# Nanobody design review: Stress-response A/B barrel domain-containing protein

The target is a bacterial Stress-response A/B barrel domain-containing protein.

Target sequence: MIKHVVMWEFKDQAAGNTKEENIELAAEKLCSLKDLVEQIKFLEVGKNINQSGAAYELVLITEFESSADLDQYQIHPEHEKVKTFIGEVAAKRVLVDYEK

Starting nanobody, numbered sequentially along the chain: DVQLVESGGGLVQAGGSLRLSCAASGFTFSKYFMYWGRQAPGKGREWVSGISWNGRLTAYASSVKGRFTISRDNAKNTLYLQMNNLKPEDTALYYCVKLPIERDGNTLRVIGESYWGQGTQVTVSS

Every structure and binding outcome described here comes from computation, not experiment.

## CDR3 and the face around CDR1

The first step mutates the binder's alanine 59 to valine, valine 97 to glycine and leucine 108 to threonine. Predicted affinity decreases sharply. In the starting design, Leu108 rests against target Glu24, while Ala59 and Val97 only graze target Lys29 and Asp35, respectively. The variant cannot be placed reliably on the target, and no single mutation can be blamed. The starting design remains the current lead.

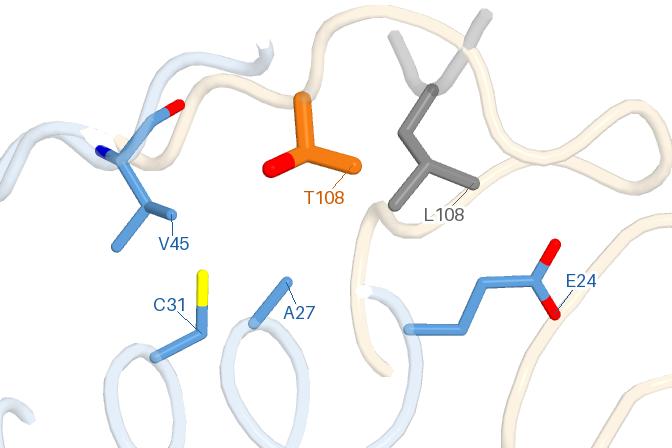
Leucine 108 to threonine, overlaid on the earlier pose, with the old side chain gray, the new one orange and target Glu24, Ala27, Cys31 and Val45 blue. Each close-up shows one of several predicted models, with close polar atoms joined by dashes; the description keeps to bonds found in a majority of the models.

Mutating tyrosine 35 to histidine in CDR1 brings a large decrease in predicted affinity. Tyr35 lies against target Ser32 and hydrogen-bonds to Asp35, whereas histidine only brushes target Glu28 and Ser32. Binder Leu57 and Leu99 also lose their respective contacts with target Leu25 and Cys31. Histidine can form hydrogen bonds, but it is probably too short to replace the tyrosine hydroxyl here.

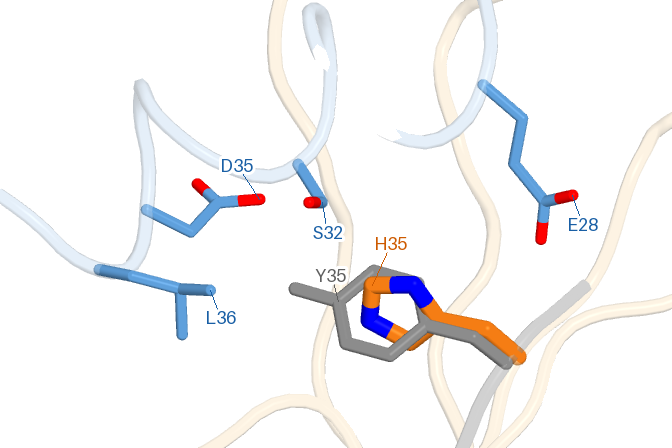
Tyrosine 35 to histidine, with target Glu28, Ser32, Asp35 and Leu36.

## CDR3 along the target's strand and helix

The next step changes asparagine 106 to glycine, and predicted affinity increases. Asn106 makes a hydrogen bond to target Lys47 that involves the backbone, while glycine keeps only a marginal contact there. Elsewhere, binder Pro100 gains contact with target Cys31. The local contacts do not explain the gain, though glycine's backbone freedom may let the loop settle more comfortably. This variant becomes the current lead.

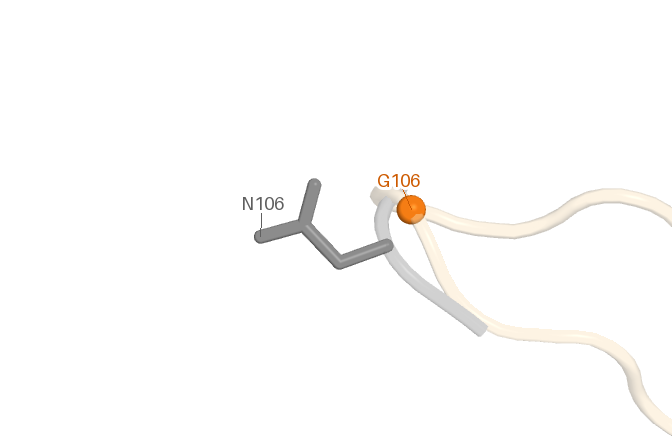
Asparagine 106 to glycine, with no target residue near enough to draw.

With serine 114 mutated to glycine, predicted affinity decreases. The serine's hydrogen bond to target Asp35 gives way to a backbone one, and binder Tyr35 loses its own bond to that aspartate. Binder Glu113 now sits close to Asp35, a pairing of negative charges that may be costly. Binder Leu57 and Leu108 also lose contact with target Glu24, although Arg109 gains one with target Glu44. The current lead is unchanged.

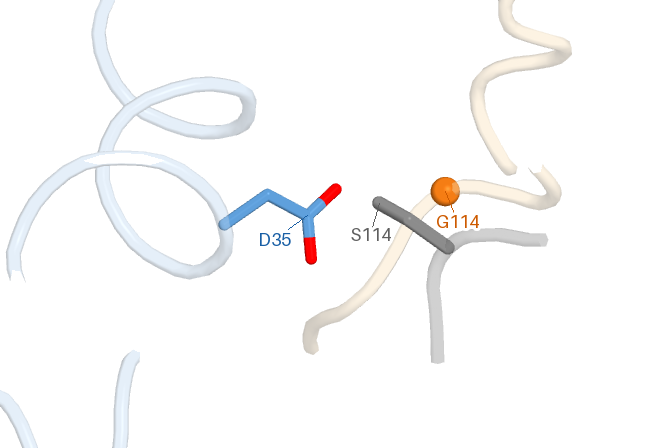
Serine 114 to glycine, beside target Asp35.

Changing leucine 99 to arginine decreases predicted affinity steeply. Leu99 fits against target Glu28, Cys31 and Ser32; arginine keeps the last two contacts and forms a salt bridge with Glu28. The loop even gains backbone hydrogen bonds to target Val45 and Lys47 and a salt bridge to Glu44. However, binder Phe33 and Leu108 lose target Glu24, and Pro100 loses target Cys31. Lost packing and the cost of burying a long, charged side chain may outweigh the new polar bonds.

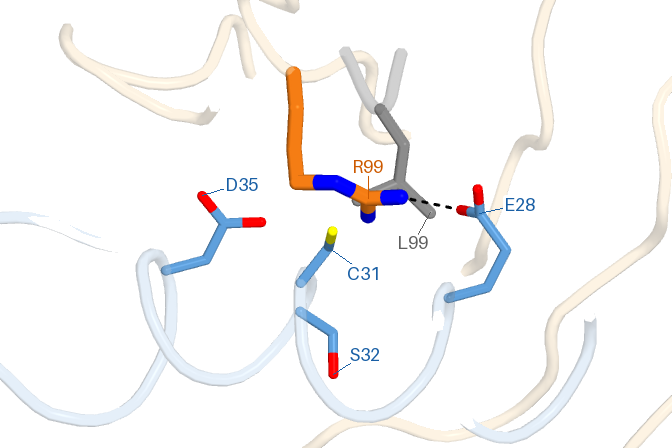
Leucine 99 to arginine, with target Glu28, Cys31, Ser32 and Asp35.

## The three CDRs around the target helix

One step combines tyrosine 35 to leucine in CDR1 with isoleucine 51 to proline and threonine 58 to alanine in CDR2. Predicted affinity decreases greatly, and no dependable binding arrangement emerges. In the current lead, Tyr35 engages target Ser32 and Asp35, Ile51 has a backbone hydrogen bond to target Glu28, and Thr58 skims target Leu25. Leucine lacks a hydroxyl and proline lacks a backbone amide hydrogen, so either could break a bond, but their effects cannot be separated.

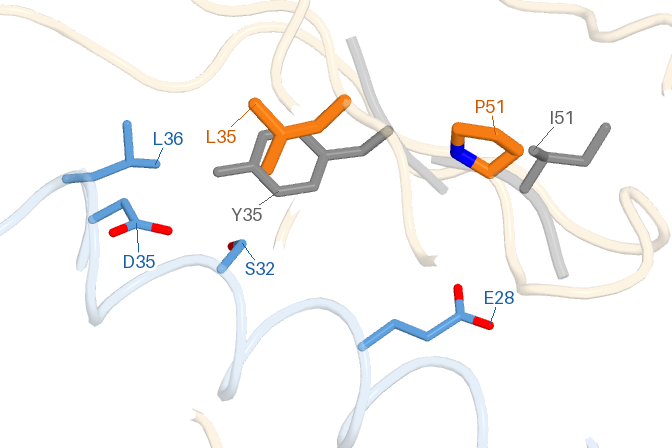
Tyrosine 35 to leucine and isoleucine 51 to proline, with target Glu28, Ser32, Asp35 and Leu36.

Mutating isoleucine 111 to valine in CDR3 leaves predicted affinity about the same. Neither residue makes a lasting contact with the target, which probably explains why the slightly smaller side chain matters so little. The current lead keeps isoleucine.

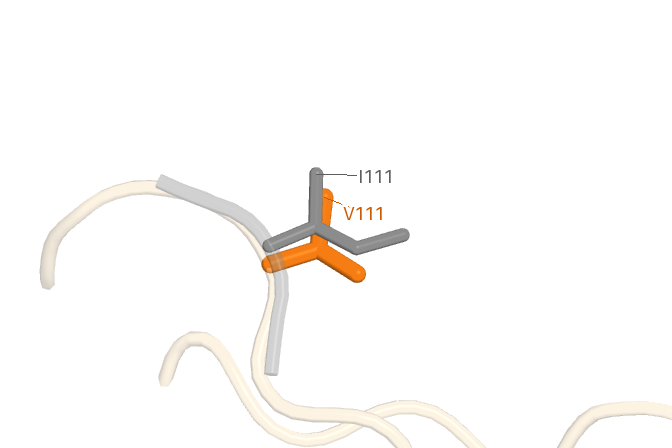
Isoleucine 111 to valine, with no target residue within drawing range.

When isoleucine 101 in CDR3 is changed to lysine, predicted affinity decreases sharply. Ile101 sits against target Cys31, but lysine manages only a glancing contact with target Glu28. Binder Leu99, Pro100 and Val110 lose their contacts with target Ser32, Cys31 and Val45, respectively. A flexible, charged chain seems a poor cover for the largely nonpolar cysteine, even with an acidic residue nearby.

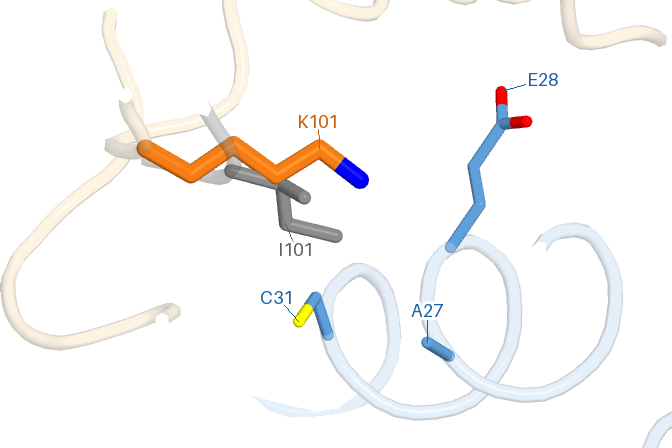
Isoleucine 101 to lysine, with target Ala27, Glu28 and Cys31.

## The CDR2 side of the interface

A step from glycine 50 to tyrosine produces a large decrease in predicted affinity. Gly50 hardly meets target Glu28, while tyrosine leans on target Lys29 and hydrogen-bonds to it. The binder shifts, making new contacts with target Cys31, Asp35 and Leu36. It loses the hydrogen bonds from Tyr35 to target Asp35 and from Trp47 to target Glu78, as well as Leu99's contact with target Glu28. The ring probably has no room in the original arrangement.

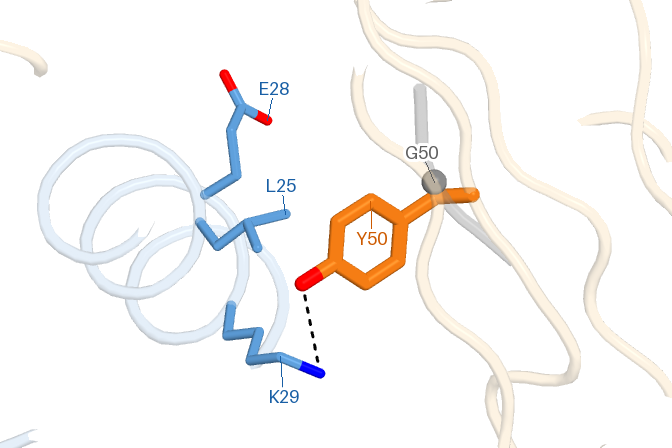
Glycine 50 to tyrosine, with target Leu25, Glu28 and Lys29.

Next come leucine 57 to aspartate and alanine 59 to leucine, together with valine 97 to proline in CDR3. Predicted affinity decreases heavily, and the variant's placement is uncertain. Leu57 spans target Glu21, Glu24 and Leu25 in the current lead, whereas Ala59 and Val97 make only faint contacts. Aspartate could be repelled by the two glutamates and proline could distort the base of CDR3, but neither effect is isolated.

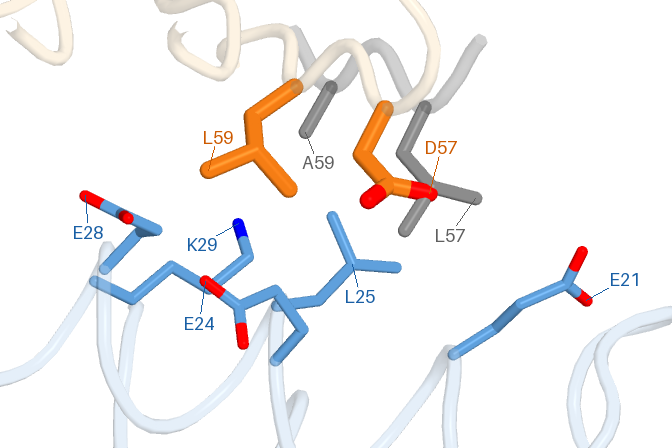
Leucine 57 to aspartate and alanine 59 to leucine, with target Glu21, Glu24, Leu25, Glu28 and Lys29.

## The patch around target Glu28 and Cys31

Changing the binder's isoleucine 101 to leucine holds predicted affinity roughly level. Leucine trades the contact with target Cys31 for contacts with Ala27 and Glu28, while binder Leu57 loses target Glu24. A hydrophobic side chain of the same size apparently finds comparable packing on the helix. The mutation is not carried forward.

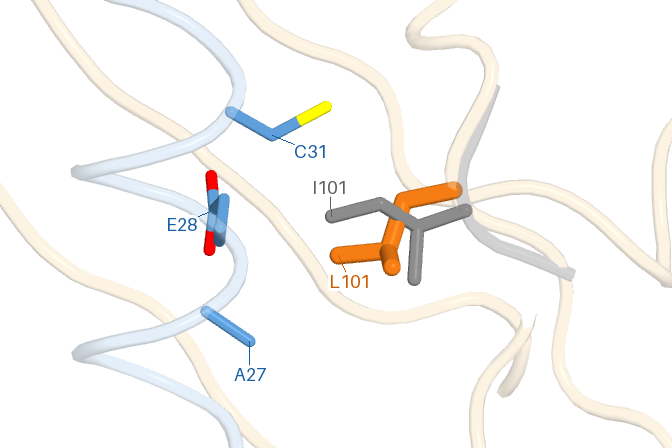
Isoleucine 101 to leucine, with target Ala27, Glu28 and Cys31.

Mutating isoleucine 101 to glutamine decreases predicted affinity by a wide margin. Glutamine scarcely reaches target Cys31, binder Pro100 loses that residue, and Leu99 loses target Glu28 and Ser32. New framework contacts, from Glu46 to target Glu78 and Trp47 to target Lys29, do not compensate. Taken with lysine and leucine, this suggests that position 101 needs hydrophobic bulk, partly to support its neighbors.

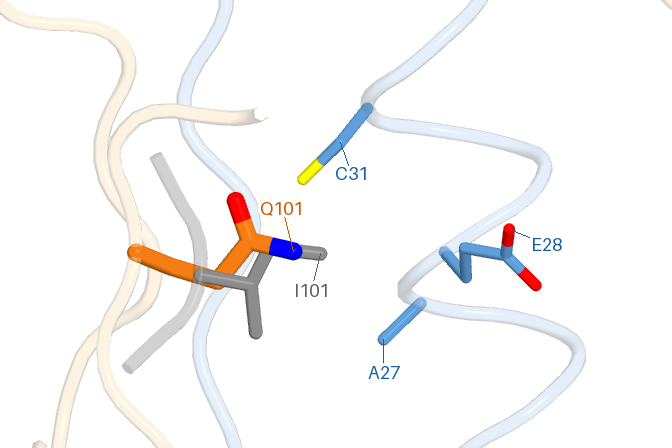
Isoleucine 101 to glutamine, with target Ala27, Glu28 and Cys31.

In CDR1, the mutation of phenylalanine 33 to histidine causes a steep decrease in predicted affinity. Phe33 lies across target Glu24 and Glu28, while histidine retains only Glu28. Binder Pro100 and Val110 also lose target Cys31 and Val45, respectively. The larger, less polar ring probably covers the hydrocarbon parts of the glutamates better.

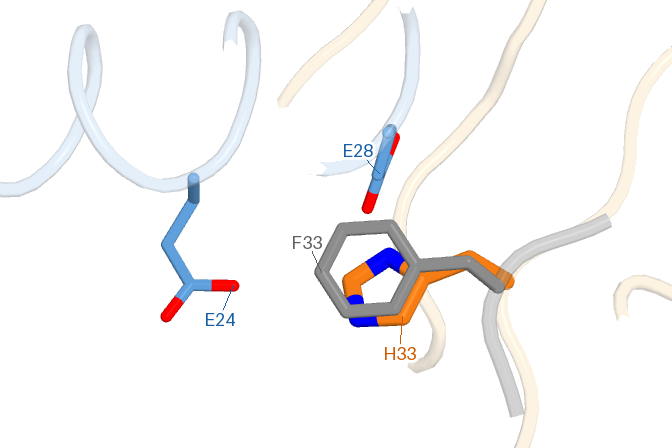
Phenylalanine 33 to histidine, with target Glu24 and Glu28.

## The ends of CDR3 and its strand contact

This step mutates tryptophan 53 to alanine in CDR2, along with glutamate 113 to proline and serine 114 to glycine in CDR3. Predicted affinity increases, and all three enter the current lead. Position 53 has no stable target contact before or after. Glu113 grazes target Lys34, Pro113 grazes target Asp35, and Gly114 bonds to Asp35 through the backbone in place of the serine's bond.

Binder Arg103 gains a salt bridge to target Glu28, Glu46 meets target Glu78, and Phe33 exchanges target Glu24 for Leu25. Meanwhile, Tyr35 loses its bond to target Asp35 and Leu99 loses target Glu28. Since Gly114 alone decreases predicted affinity and leaves Glu113 near Asp35, removing that charge may help, though the credit belongs to the combination.

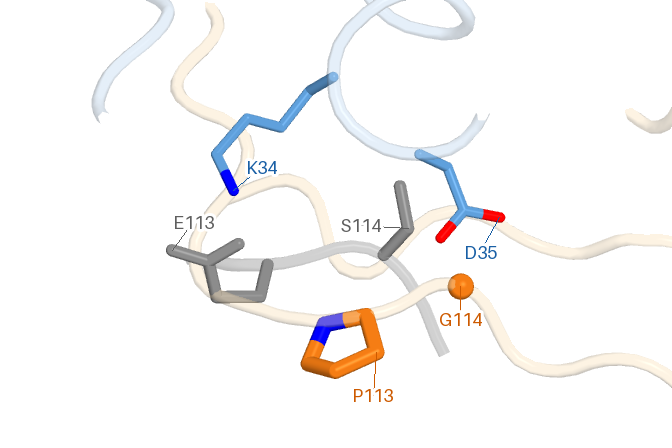
Serine 114 to glycine and glutamate 113 to proline, with target Lys34 and Asp35.

Combining leucine 108 to tryptophan, valine 110 to threonine and proline 113 to isoleucine decreases predicted affinity sharply. Trp108 keeps the backbone pairing with target Val45, touches Ala27, Val45 and Lys47, and hydrogen-bonds to Glu28, but gives up leucine's contact with Cys31. Thr110 still touches target Cys31 and bonds to the backbone of Leu43, yet loses valine's backbone-to-backbone pairing there and its contact with Lys34. Ile113 makes no lasting contact.

Binder Arg103 switches its salt bridge from target Glu28 to Glu24, Arg56 gains one with target Glu21, and Arg109 leaves target Phe42. A poorer fit between helix and strand is plausible, but no mutation can be singled out, and none is kept.

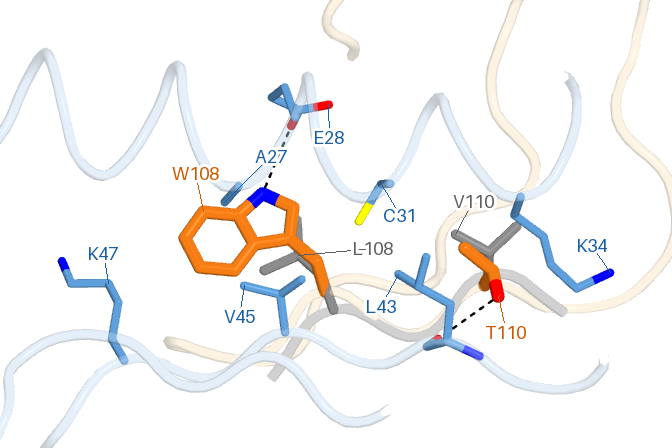
Leucine 108 to tryptophan and valine 110 to threonine, with target Ala27, Glu28, Cys31, Lys34, Leu43, Val45 and Lys47.

With proline 100 mutated to alanine, predicted affinity increases. Pro100 no longer has a persistent target contact in the current lead, and alanine makes none either. Binder Val110 gains packing against target Leu43, while Phe33 loses target Leu25. The effect appears indirect, perhaps because releasing proline's constraint lets CDR3 sit better along the strand. The mutation is kept.

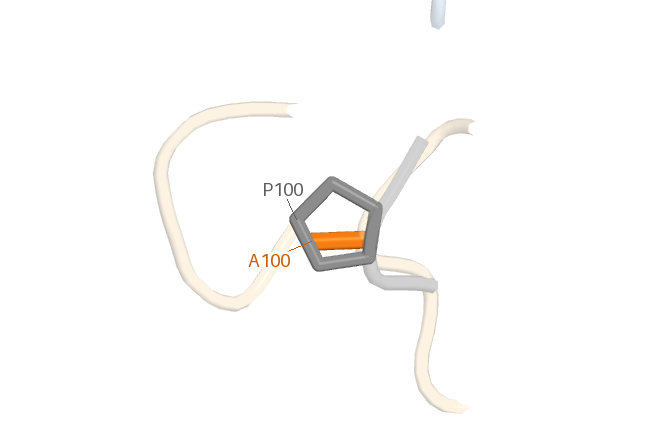
Proline 100 to alanine, with no target residue close enough to show.

## The interface as a whole

The best design carries tryptophan 53 to alanine, proline 100 to alanine, asparagine 106 to glycine, glutamate 113 to proline and serine 114 to glycine. Its predicted affinity is far above that of the starting design, and its interface is modelled with confidence.

Final sequence: DVQLVESGGGLVQAGGSLRLSCAASGFTFSKYFMYWGRQAPGKGREWVSGISANGRLTAYASSVKGRFTISRDNAKNTLYLQMNNLKPEDTALYYCVKLAIERDGGTLRVIGPGYWGQGTQVTVSS

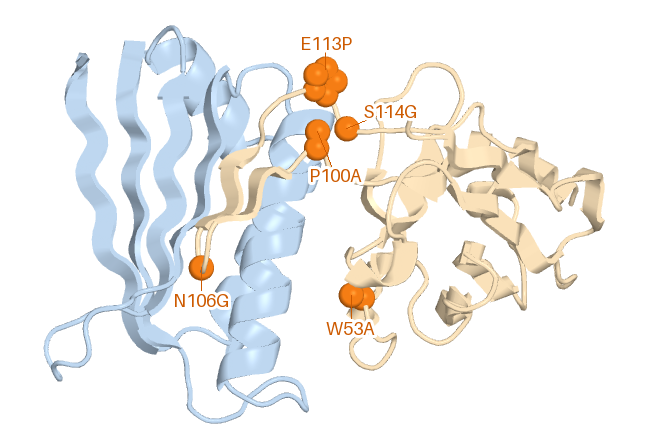
The whole final complex, with the target pale blue, the binder pale orange and side chains that differ from the start as orange spheres.

The predictions favor a binder that surrounds target Cys31 with aliphatic side chains, here Leu99, Ile101, Leu108 and Val110, with leucine also tolerated at 101. Along the same helix, they prefer Phe33 against target Glu28 and Tyr35 against target Ser32 over histidine at either position. Binder Leu57 covers target Glu21, Glu24 and Leu25.

CDR3 also pairs with the target's strand, through backbone bonds from Gly106, Leu108 and Val110 to target Lys47, Val45 and Leu43, respectively. Glycine at 106 and alanine at 100 are each favored, probably for the loop shape they allow. Binder Arg103 and Arg109 form salt bridges with target Glu28 and Glu44, while Trp47 and Trp116 bond to target Glu78 and Asp35, though these four positions are untested by mutation. Gly114 also bonds to target Asp35, but is favored only alongside Pro113 and Ala53.

The predictions argue against arginine at 99, charged or polar residues at 101, bulk at 50 and, more tentatively, acidic residues facing the target's acidic helix. They favor preserving the hydrophobic packing over adding salt bridges or hydrogen bonds at its expense.